Antibody substitutions against a bacterial winged helix-turn-helix protein

A phenylalanine on the target's first helix stood at the centre of this site, ringed by antibody side chains. The target was a bacterial winged helix-turn-helix domain-containing protein, and the binder was an antibody Fv. Nothing here was measured: structures and binding outcomes alike were computed predictions.

Target sequence: MISDIGFAAGAIWKKLKEEGEMVITRLKRKTGLPINMFYMGLGWLAREDKLNFRRERRTIYVSLKDEN

Starting antibody: VH: EVQLVESGPALVKPTQTLTLTCSFSGFSLSTDFVIISWIRQPPGKALEWLALIMSFTRSSYITYSSSLKTRLTISKDTSKSQVVLTMTNMDPVDTATYYCARIDFLEYSPYGVLDLWGRGTLVTVSS VL: QPVLTQPPSASGTPGQRVTISCSGSSSNIGSNYVSWYQQVPGTAPKLLIYGNDKRPSGVPDRFSGSKSATSASLAISGLQSEDEADYYCAARDSSSSAPVVFGGGTKLTVL

The two are predicted to dock like this:
């Protein structure tokens, strides 16, 4: 379970690295992760301080933080 | 120019501790989410997974082969772009080629695949 | 013993189609994607197939993979002398902490 969340975080990170900011539901679809594993992987990346979230109306966009 | 290269002794004596280093270029432990795995292959035999490290910028997640976990330690050195494997109490049955490999994520591979392998280093355990 | 079972050897003549089987269980092949690795003698393994049936860039389309239930198959059409190698199937096993479990390997000889 815990290692699976780490792999999910890696898959999410890789997709954002390759394609840049995208709508959160599109990101989930592009990773092919089950919804629960997707959000746990996002939580992992958020804890690592790797994510920006941007809300426009009812749409949430996710991106990797720029390197300091 | 993404590369992995294993280094370490070609010969160790029984009971000694083996230290292997995986040096890499073309990606960074300081900016990238990197997963490095160690795999070994005894002469003429199948591949056996040993350990992995998932390297995050602030932390690491490490897991070991359950049968070998009391003998294995994996760590990273971000500034040197290296991952290090230590295996204690070596025995002649541990004679193998040792590989480091990167797990990367391709389309429809949510748990990753071993996309990039080093050339391997043969370690012989003999008195 | 390897978790995934492969025949220890296979053979064919140039131009033929050869298949290599990989038998597993519900905890590995049955519920996880299969990958295949090619190891030319004296070299490191190379990723050949991932996601059951997908080829990374640079792998010829004469290599194909498939999966049914708890078994997987690698097919090589138009067999060439450079295809002589060891072939390993691999998959995650949900009951294991390992990222992948490997088959025992199949030595392919091109006659």
């Amino acid at each position: 379970m815990i290692s699976d969340i780490g792999f999910a975080a890696g898959a999410i990170w890789k997709k954002l690295k390759e394609e840049g900011e995208m709508v959160i539901t599109r990101l989930k679809r592009k990773t092919g992760l089950p919804i629960n594993m997707f959000y746990m992987g996002l939580g992992w990346l958020a804890r690592e301080d790797k994510l920006n979230f941007r809300r426009e109306r009812r749409t949430i966009y996710v991106s990797l933080k720029d390197e300091n | 120019e993404v590369q992995l290269v294993e280094s370490g002794p070609a010969l160790v004596k029984p009971t000694q501790t083996l230290t292997l280093t995986c040096s890499f270029s073309g990606f960074s432990l300081s900016t990238d989410f990197v997963i490095i795995s160690w795999i070994r292959q005894p002469p003429g035999k199948a591949l056996e997974w040993l350990a992995l490290i998932m390297s995050f910028t602030r932390s690491s997640y490490i897991t070991y082969s359950s049968s070998l976990k009391t003998r294995l330690t994996i760590s990273k050195d971000t500034s040197k772009s290296q991952v290090v494997l230590t295996m204690t109490n070596m025995d002649p049955v541990d004679t193998a080629t040792y590989y480091c490999a990167r797990i990367d994520f391709l389309e429809y591979s949510p748990y990753g695949v071993l996309d990039l392998w080093g050339r391997g280093t043969l370690v012989t355990v003999s008195s | 013993q390897p978790v995934l079972t492969q025949p220890p050897s296979a053979s064919g003549t140039p131009g033929q189609r050869v298949t290599i089987s990989c038998s597993g269980s519900s905890s590995n092949i049955g519920s996880n994607y299969v990958s295949w690795y090619q190891q030319v003698p004296g070299t490191a393994p190379k990723l050949l197939i991932y996601g059951n049936d997908k080829r990374p860039s640079g792998v010829p389309d004469r290599f194909s993979g498939s999966k049914s239930a708890t078994s997987a198959s690698l097919a090589i059409s138009g067999l060439q002398s450079e295809d002589e190698a060891d072939y390993y199937c691999a998959a995650r096993d949900s009951s294991s902490s390992a990222p992948v479990v490997f088959g025992g390997g199949t030595k392919l000889t091109v006659l």

Numbering is sequential along each chain. Residues marked VH or VL belong to the antibody, and unmarked ones to the target. That central phenylalanine was Phe7, and beside it the small Gly6, Ala9 and Gly10 left a low stretch of helix leading to Trp13 and Lys14. Another helix contributed Trp44, Leu45 and Glu48, with Lys50 in the following loop. Each design was built on, and compared with, the best so far, called the reference.

The first design was VH Met54Arg, in CDR-H2, where the methionine lay against Ser3, Gly6 and Phe7. By the model's reckoning, the variant was a far weaker binder than the starting antibody. No reliable pose emerged, so there were no contacts to interpret. Presumably a long, charged side chain was hard to bury against this largely nonpolar patch.

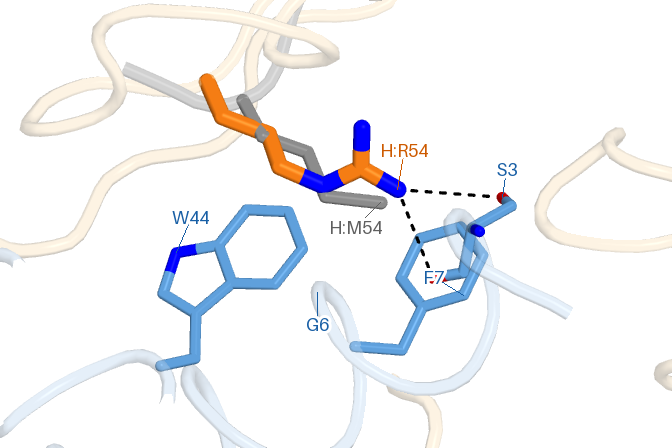
VH Met54Arg with target Ser3, Gly6, Phe7 and Trp44, the old side chain in gray, the new in orange and the target's residues in blue. These views use one predicted model apiece and draw its polar contacts as dashes; some don't hold up in repeat predictions, and the text doesn't count them.

VH Met54Asn put a short amide in place of the same methionine. Against the target, this form was also predicted to perform far worse. The asparagine touched Trp44 instead of the first helix. VH Asp32 lost its salt bridge to Lys17, VH Ser59 its hydrogen bond to Glu48, and VH Tyr61 its contact with Ser3. Both results suggested a need for methionine's flexible, nonpolar reach, and the methionine stayed.

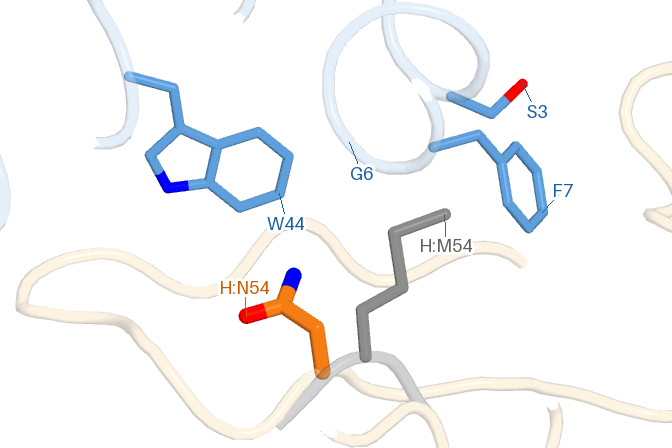
VH Met54Asn with target Ser3, Gly6, Phe7 and Trp44.

Further along CDR-H2, VH Tyr61Ile replaced a ring that rested on Ile2, Ser3 and Trp44. The prediction flagged a possible affinity gain, and this design became the reference. Isoleucine kept Ile2 and Trp44 but let go of Ser3, and the salt bridge from VH Asp32 to Lys17 disappeared. Lost contacts hardly explain a gain, though a compact aliphatic group may simply have fitted those hydrophobic neighbours better.

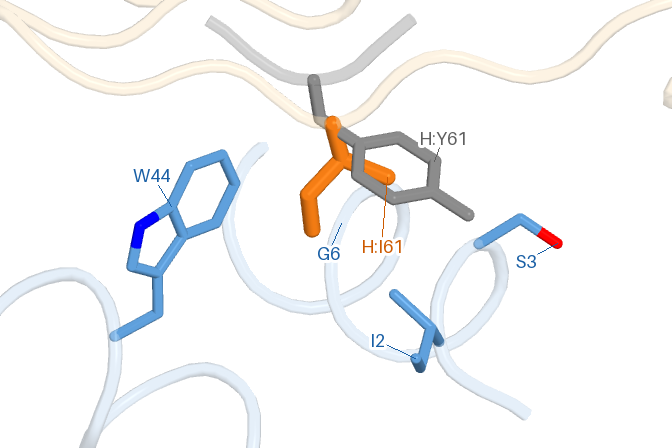
VH Tyr61Ile with target Ile2, Ser3, Gly6 and Trp44.

VH Ser59Ile removed a hydroxyl that, in the new reference, hydrogen bonded to Trp44 and Glu48. Of the two, the better predicted binder was the reference. Isoleucine still touched both residues, and VH Phe33 picked up Gly6, but the hydrogen bonds were gone. Nonpolar contact was apparently a poor exchange for them, particularly beside a carboxylate.

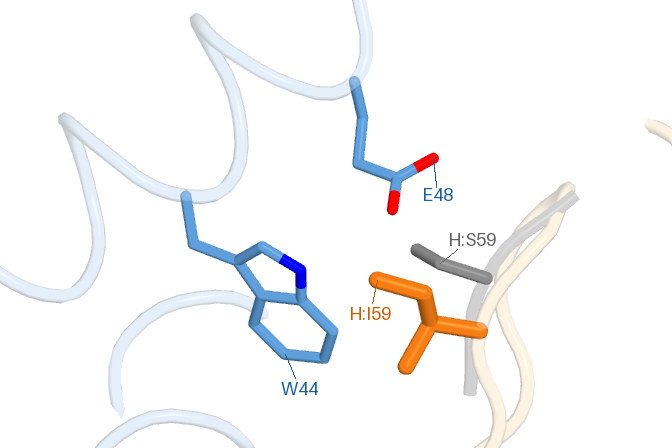
VH Ser59Ile with target Trp44 and Glu48.

In CDR-H1, VH Ile35Met altered one of the side chains around Phe7. With this substitution, binding was expected to persist essentially unchanged. Methionine also met the ring, while VH Leu52 came into contact with it and VH Ile103 dropped away. The hydrophobic lining seemed to have rearranged without net benefit, and isoleucine was retained.

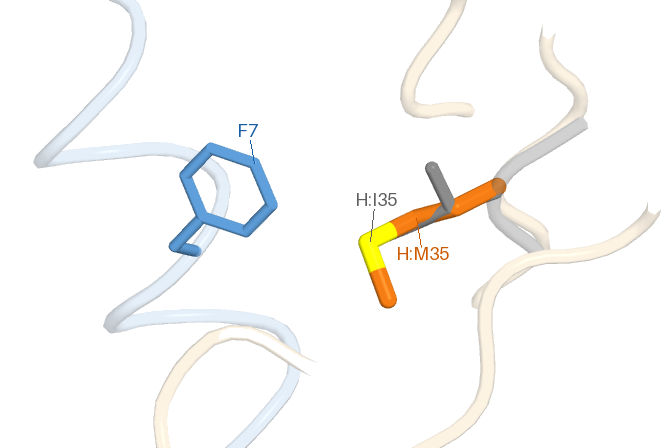
VH Ile35Met with target Phe7.

VH Phe105Tyr added a hydroxyl to the CDR-H3 ring that lay along Phe7, Gly10, Ala11 and Lys14. The model rated the variant about as good a binder as the reference, which stood. Tyrosine stayed on Gly10, Ala11 and Lys14, and exchanged packing against Phe7 for a hydrogen bond to its backbone. That bond may only have repaid the cost of burying a polar group.

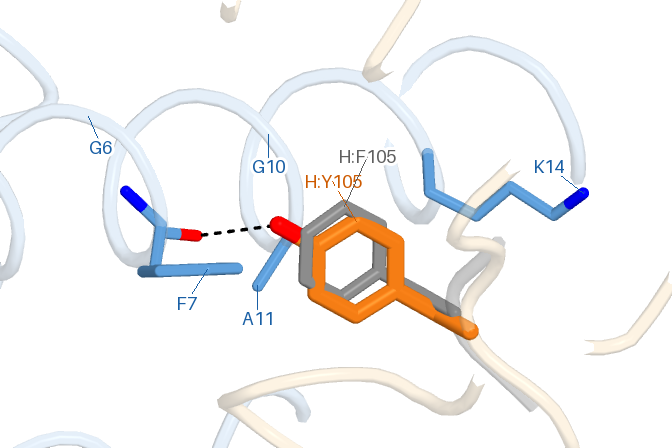
VH Phe105Tyr with target Gly6, Phe7, Gly10, Ala11 and Lys14.

VH Phe56Trp enlarged a CDR-H2 ring that touched Trp13, Trp44, Leu45, Glu48 and Lys50. This form was computed to perform worse than the reference. Tryptophan reached the same residues, and VH Asp32 regained Lys17, but VH Phe33 lost Ala9 and Leu45, and VH Thr57 lost a hydrogen bond to Glu48. The extra bulk probably pushed its neighbours out of place.

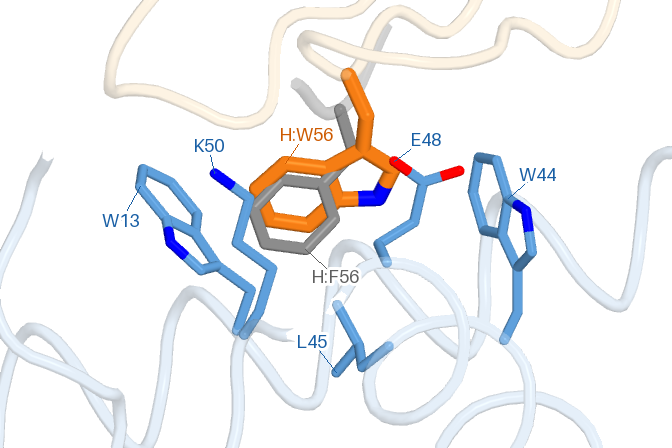
VH Phe56Trp with target Trp13, Trp44, Leu45, Glu48 and Lys50.

Back in CDR-H3, VH Tyr111Lys replaced a ring leaning on Phe7 with a positive charge. The modelling flagged this as probably neutral for affinity, and it was not adopted. Lysine left Phe7 and formed a salt bridge with Asp4. Exposed salt bridges often yield little, since water already satisfies both charges.

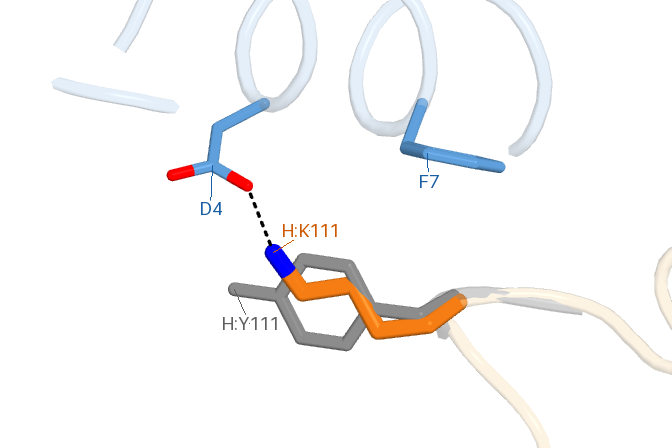
VH Tyr111Lys with target Asp4 and Phe7.

VH Tyr111Ser cut the same Phe7-facing tyrosine down to a small polar residue. Between variant and reference, neither was the better predicted binder. Serine only grazed Phe7 and offered no salt bridge in compensation, which implied that the ring had contributed little. The reference was unchanged.

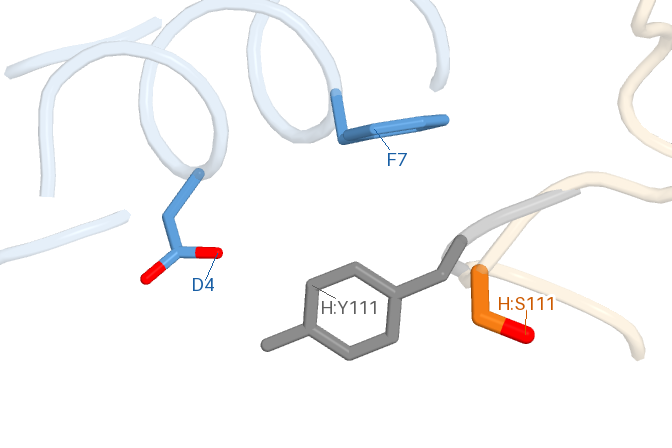
VH Tyr111Ser with target Asp4 and Phe7.

In CDR-L3, VL Arg92Asn removed the arginine that formed a salt bridge with Asp4. Binding was expected to hold at about the same level. Asparagine made no lasting contact with the target, so the charge pair looked dispensable, although with nothing gained the arginine stayed.

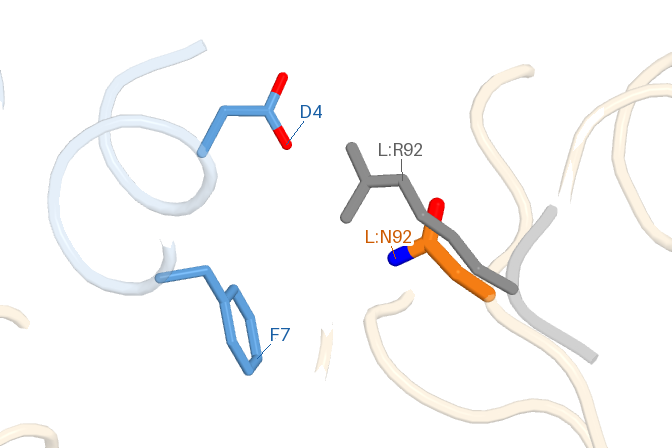
VL Arg92Asn with target Asp4 and Phe7.

VH Ser59Arg returned to the serine that hydrogen bonded to Trp44 and Glu48. By the model's estimate, the variant was a weaker binder than the reference. Despite its complementary charge, arginine merely brushed Glu48. VH Phe33 lost Leu45, while VH Ile61 gained Ser3. As with isoleucine, the likely trouble was that a larger side chain could not reproduce serine's short-range hydrogen bonds.

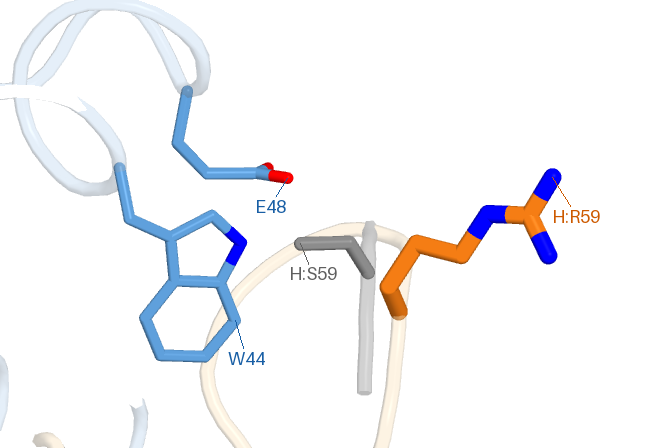
VH Ser59Arg with target Trp44 and Glu48.

VL Arg92Tyr offered Asp4 a phenol in place of its salt-bridge partner. In the prediction, this form performed on a par with the reference and did not replace it. Tyrosine hydrogen bonded to Asp4. A salt bridge, a hydrogen bond and no steady contact had now all fared alike, suggesting that little depended on this position.

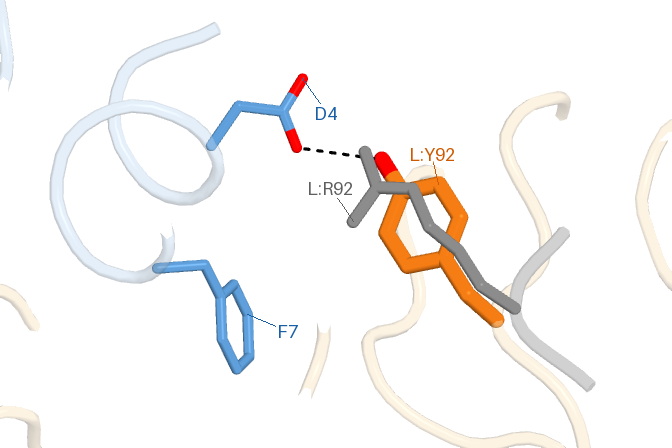
VL Arg92Tyr with target Asp4 and Phe7.

VH Glu107Asp shortened a CDR-H3 side chain that had no consistent contact with the target. The calculation pointed to no real change in affinity, so glutamate remained. Aspartate did form a salt bridge with Lys15, but this pair was probably too peripheral to matter.

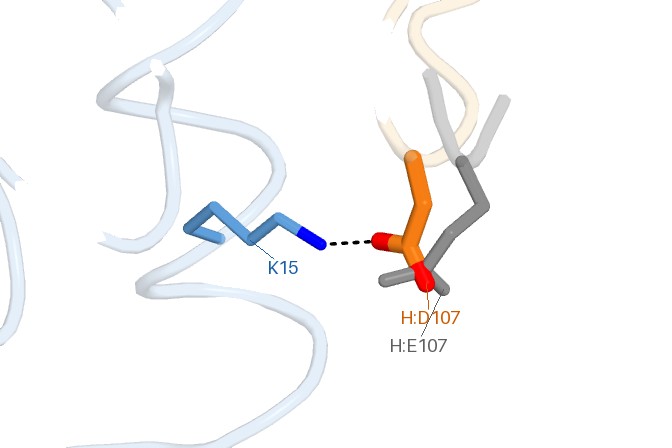
VH Glu107Asp with target Lys15.

VH Phe56Asn put a small amide where the ring had spanned Trp13, Trp44, Leu45, Glu48 and Lys50. Of the two, the better predicted binder was the variant, which became the reference. Asparagine touched only Trp44 and Glu48. Next door, VH Thr57 settled against Glu48, trading its earlier hydrogen bond for ones involving the backbone of each residue, and no longer packed against Lys50. Taken with the tryptophan result, this suggested that less bulk let the loop seat better.

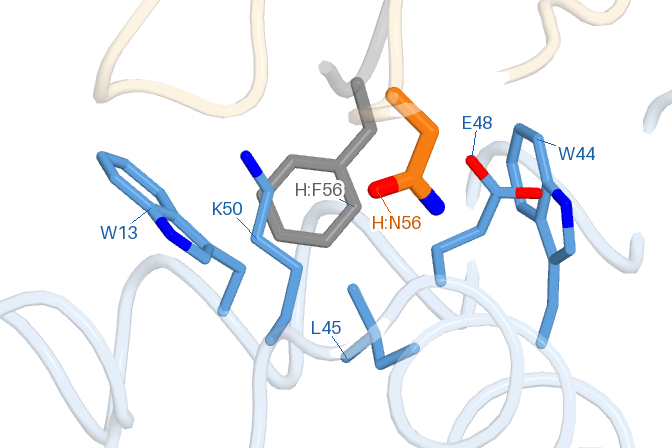
VH Phe56Asn with target Trp13, Trp44, Leu45, Glu48 and Lys50.

VH Tyr111His tried a smaller, more polar ring where tyrosine still met Phe7. With it, binding was expected to remain much as before, and tyrosine was kept. Histidine preserved the Phe7 contact, yet did no better than lysine or serine had against the earlier reference, consistent with a tolerant position at the rim.

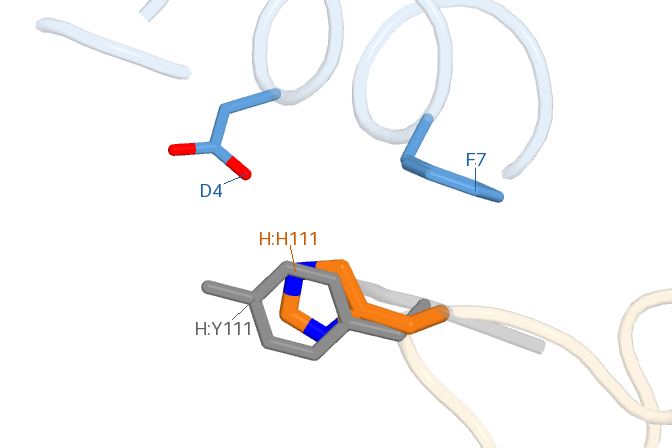
VH Tyr111His with target Asp4 and Phe7.

VH Thr57Gly removed the side chain of a residue that lay against Glu48 and hydrogen bonded to both Glu48 and Lys50. By the model's reckoning, the variant was a stronger binder than the reference, and it was carried forward. Glycine made only glancing contact with either residue, and VH Ser59 lost a backbone hydrogen bond to Glu48. However, VH Asn56 now hydrogen bonded to the Trp44 backbone, the VH Thr31 backbone bonded to Lys50, and VH Arg58 no longer sat close to the like-charged Arg47. Glycine's backbone freedom plausibly allowed the loop to relax into this arrangement.

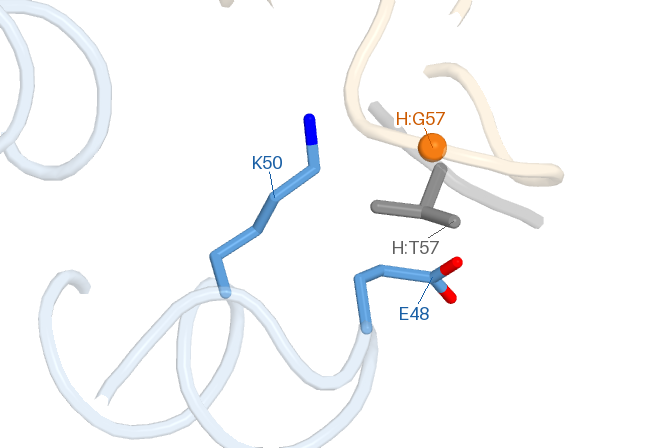
VH Thr57Gly with target Glu48 and Lys50.

The best design overall was therefore VH Tyr61Ile + Phe56Asn + Thr57Gly, with VL unchanged. It was predicted to bind far better than the starting antibody, with a confidently modelled interface.

Final antibody: VH: EVQLVESGPALVKPTQTLTLTCSFSGFSLSTDFVIISWIRQPPGKALEWLALIMSNGRSSIITYSSSLKTRLTISKDTSKSQVVLTMTNMDPVDTATYYCARIDFLEYSPYGVLDLWGRGTLVTVSS VL: QPVLTQPPSASGTPGQRVTISCSGSSSNIGSNYVSWYQQVPGTAPKLLIYGNDKRPSGVPDRFSGSKSATSASLAISGLQSEDEADYYCAARDSSSSAPVVFGGGTKLTVL

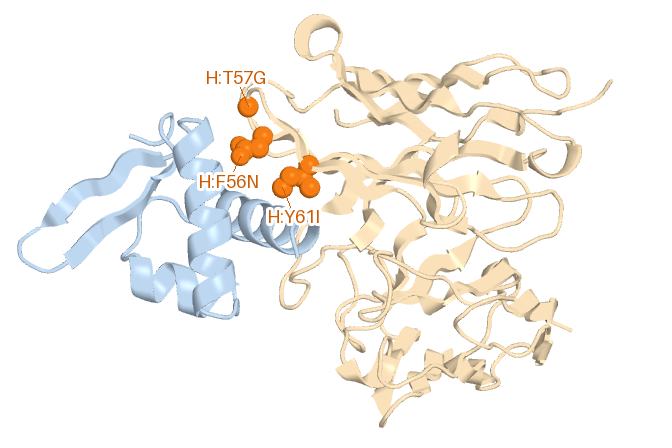
The whole final complex, with the target in pale blue, the antibody in pale orange and side chains differing from the start as orange spheres.

For this target, the predictions favored a nonpolar cover over the first helix. VH Met54 lay across Ser3, Gly6 and Phe7 and tolerated neither polar replacement. VH position 35 accepted isoleucine or methionine against Phe7, and VH position 105 either phenylalanine or tyrosine over Gly10 and Ala11. VH Phe33 bridged the two helices, VL Pro99 touched Phe7 and VH Asp104 paired with Lys14, though none of these was varied.

Around Trp44 and Glu48, the predictions favored compact side chains in CDR-H2: asparagine at VH 56, glycine at VH 57, a hydrogen-bonding serine at VH 59, and isoleucine at VH 61 against Ile2 and Trp44. New salt bridges to Asp4 or Lys15 brought no predicted gain, and VH 107, VH 111 and VL 92 were indifferent to the changes tried. The things to avoid were charge or a short polar group at VH 54, a large ring at VH 56, and bulky replacements for the serine at VH 59.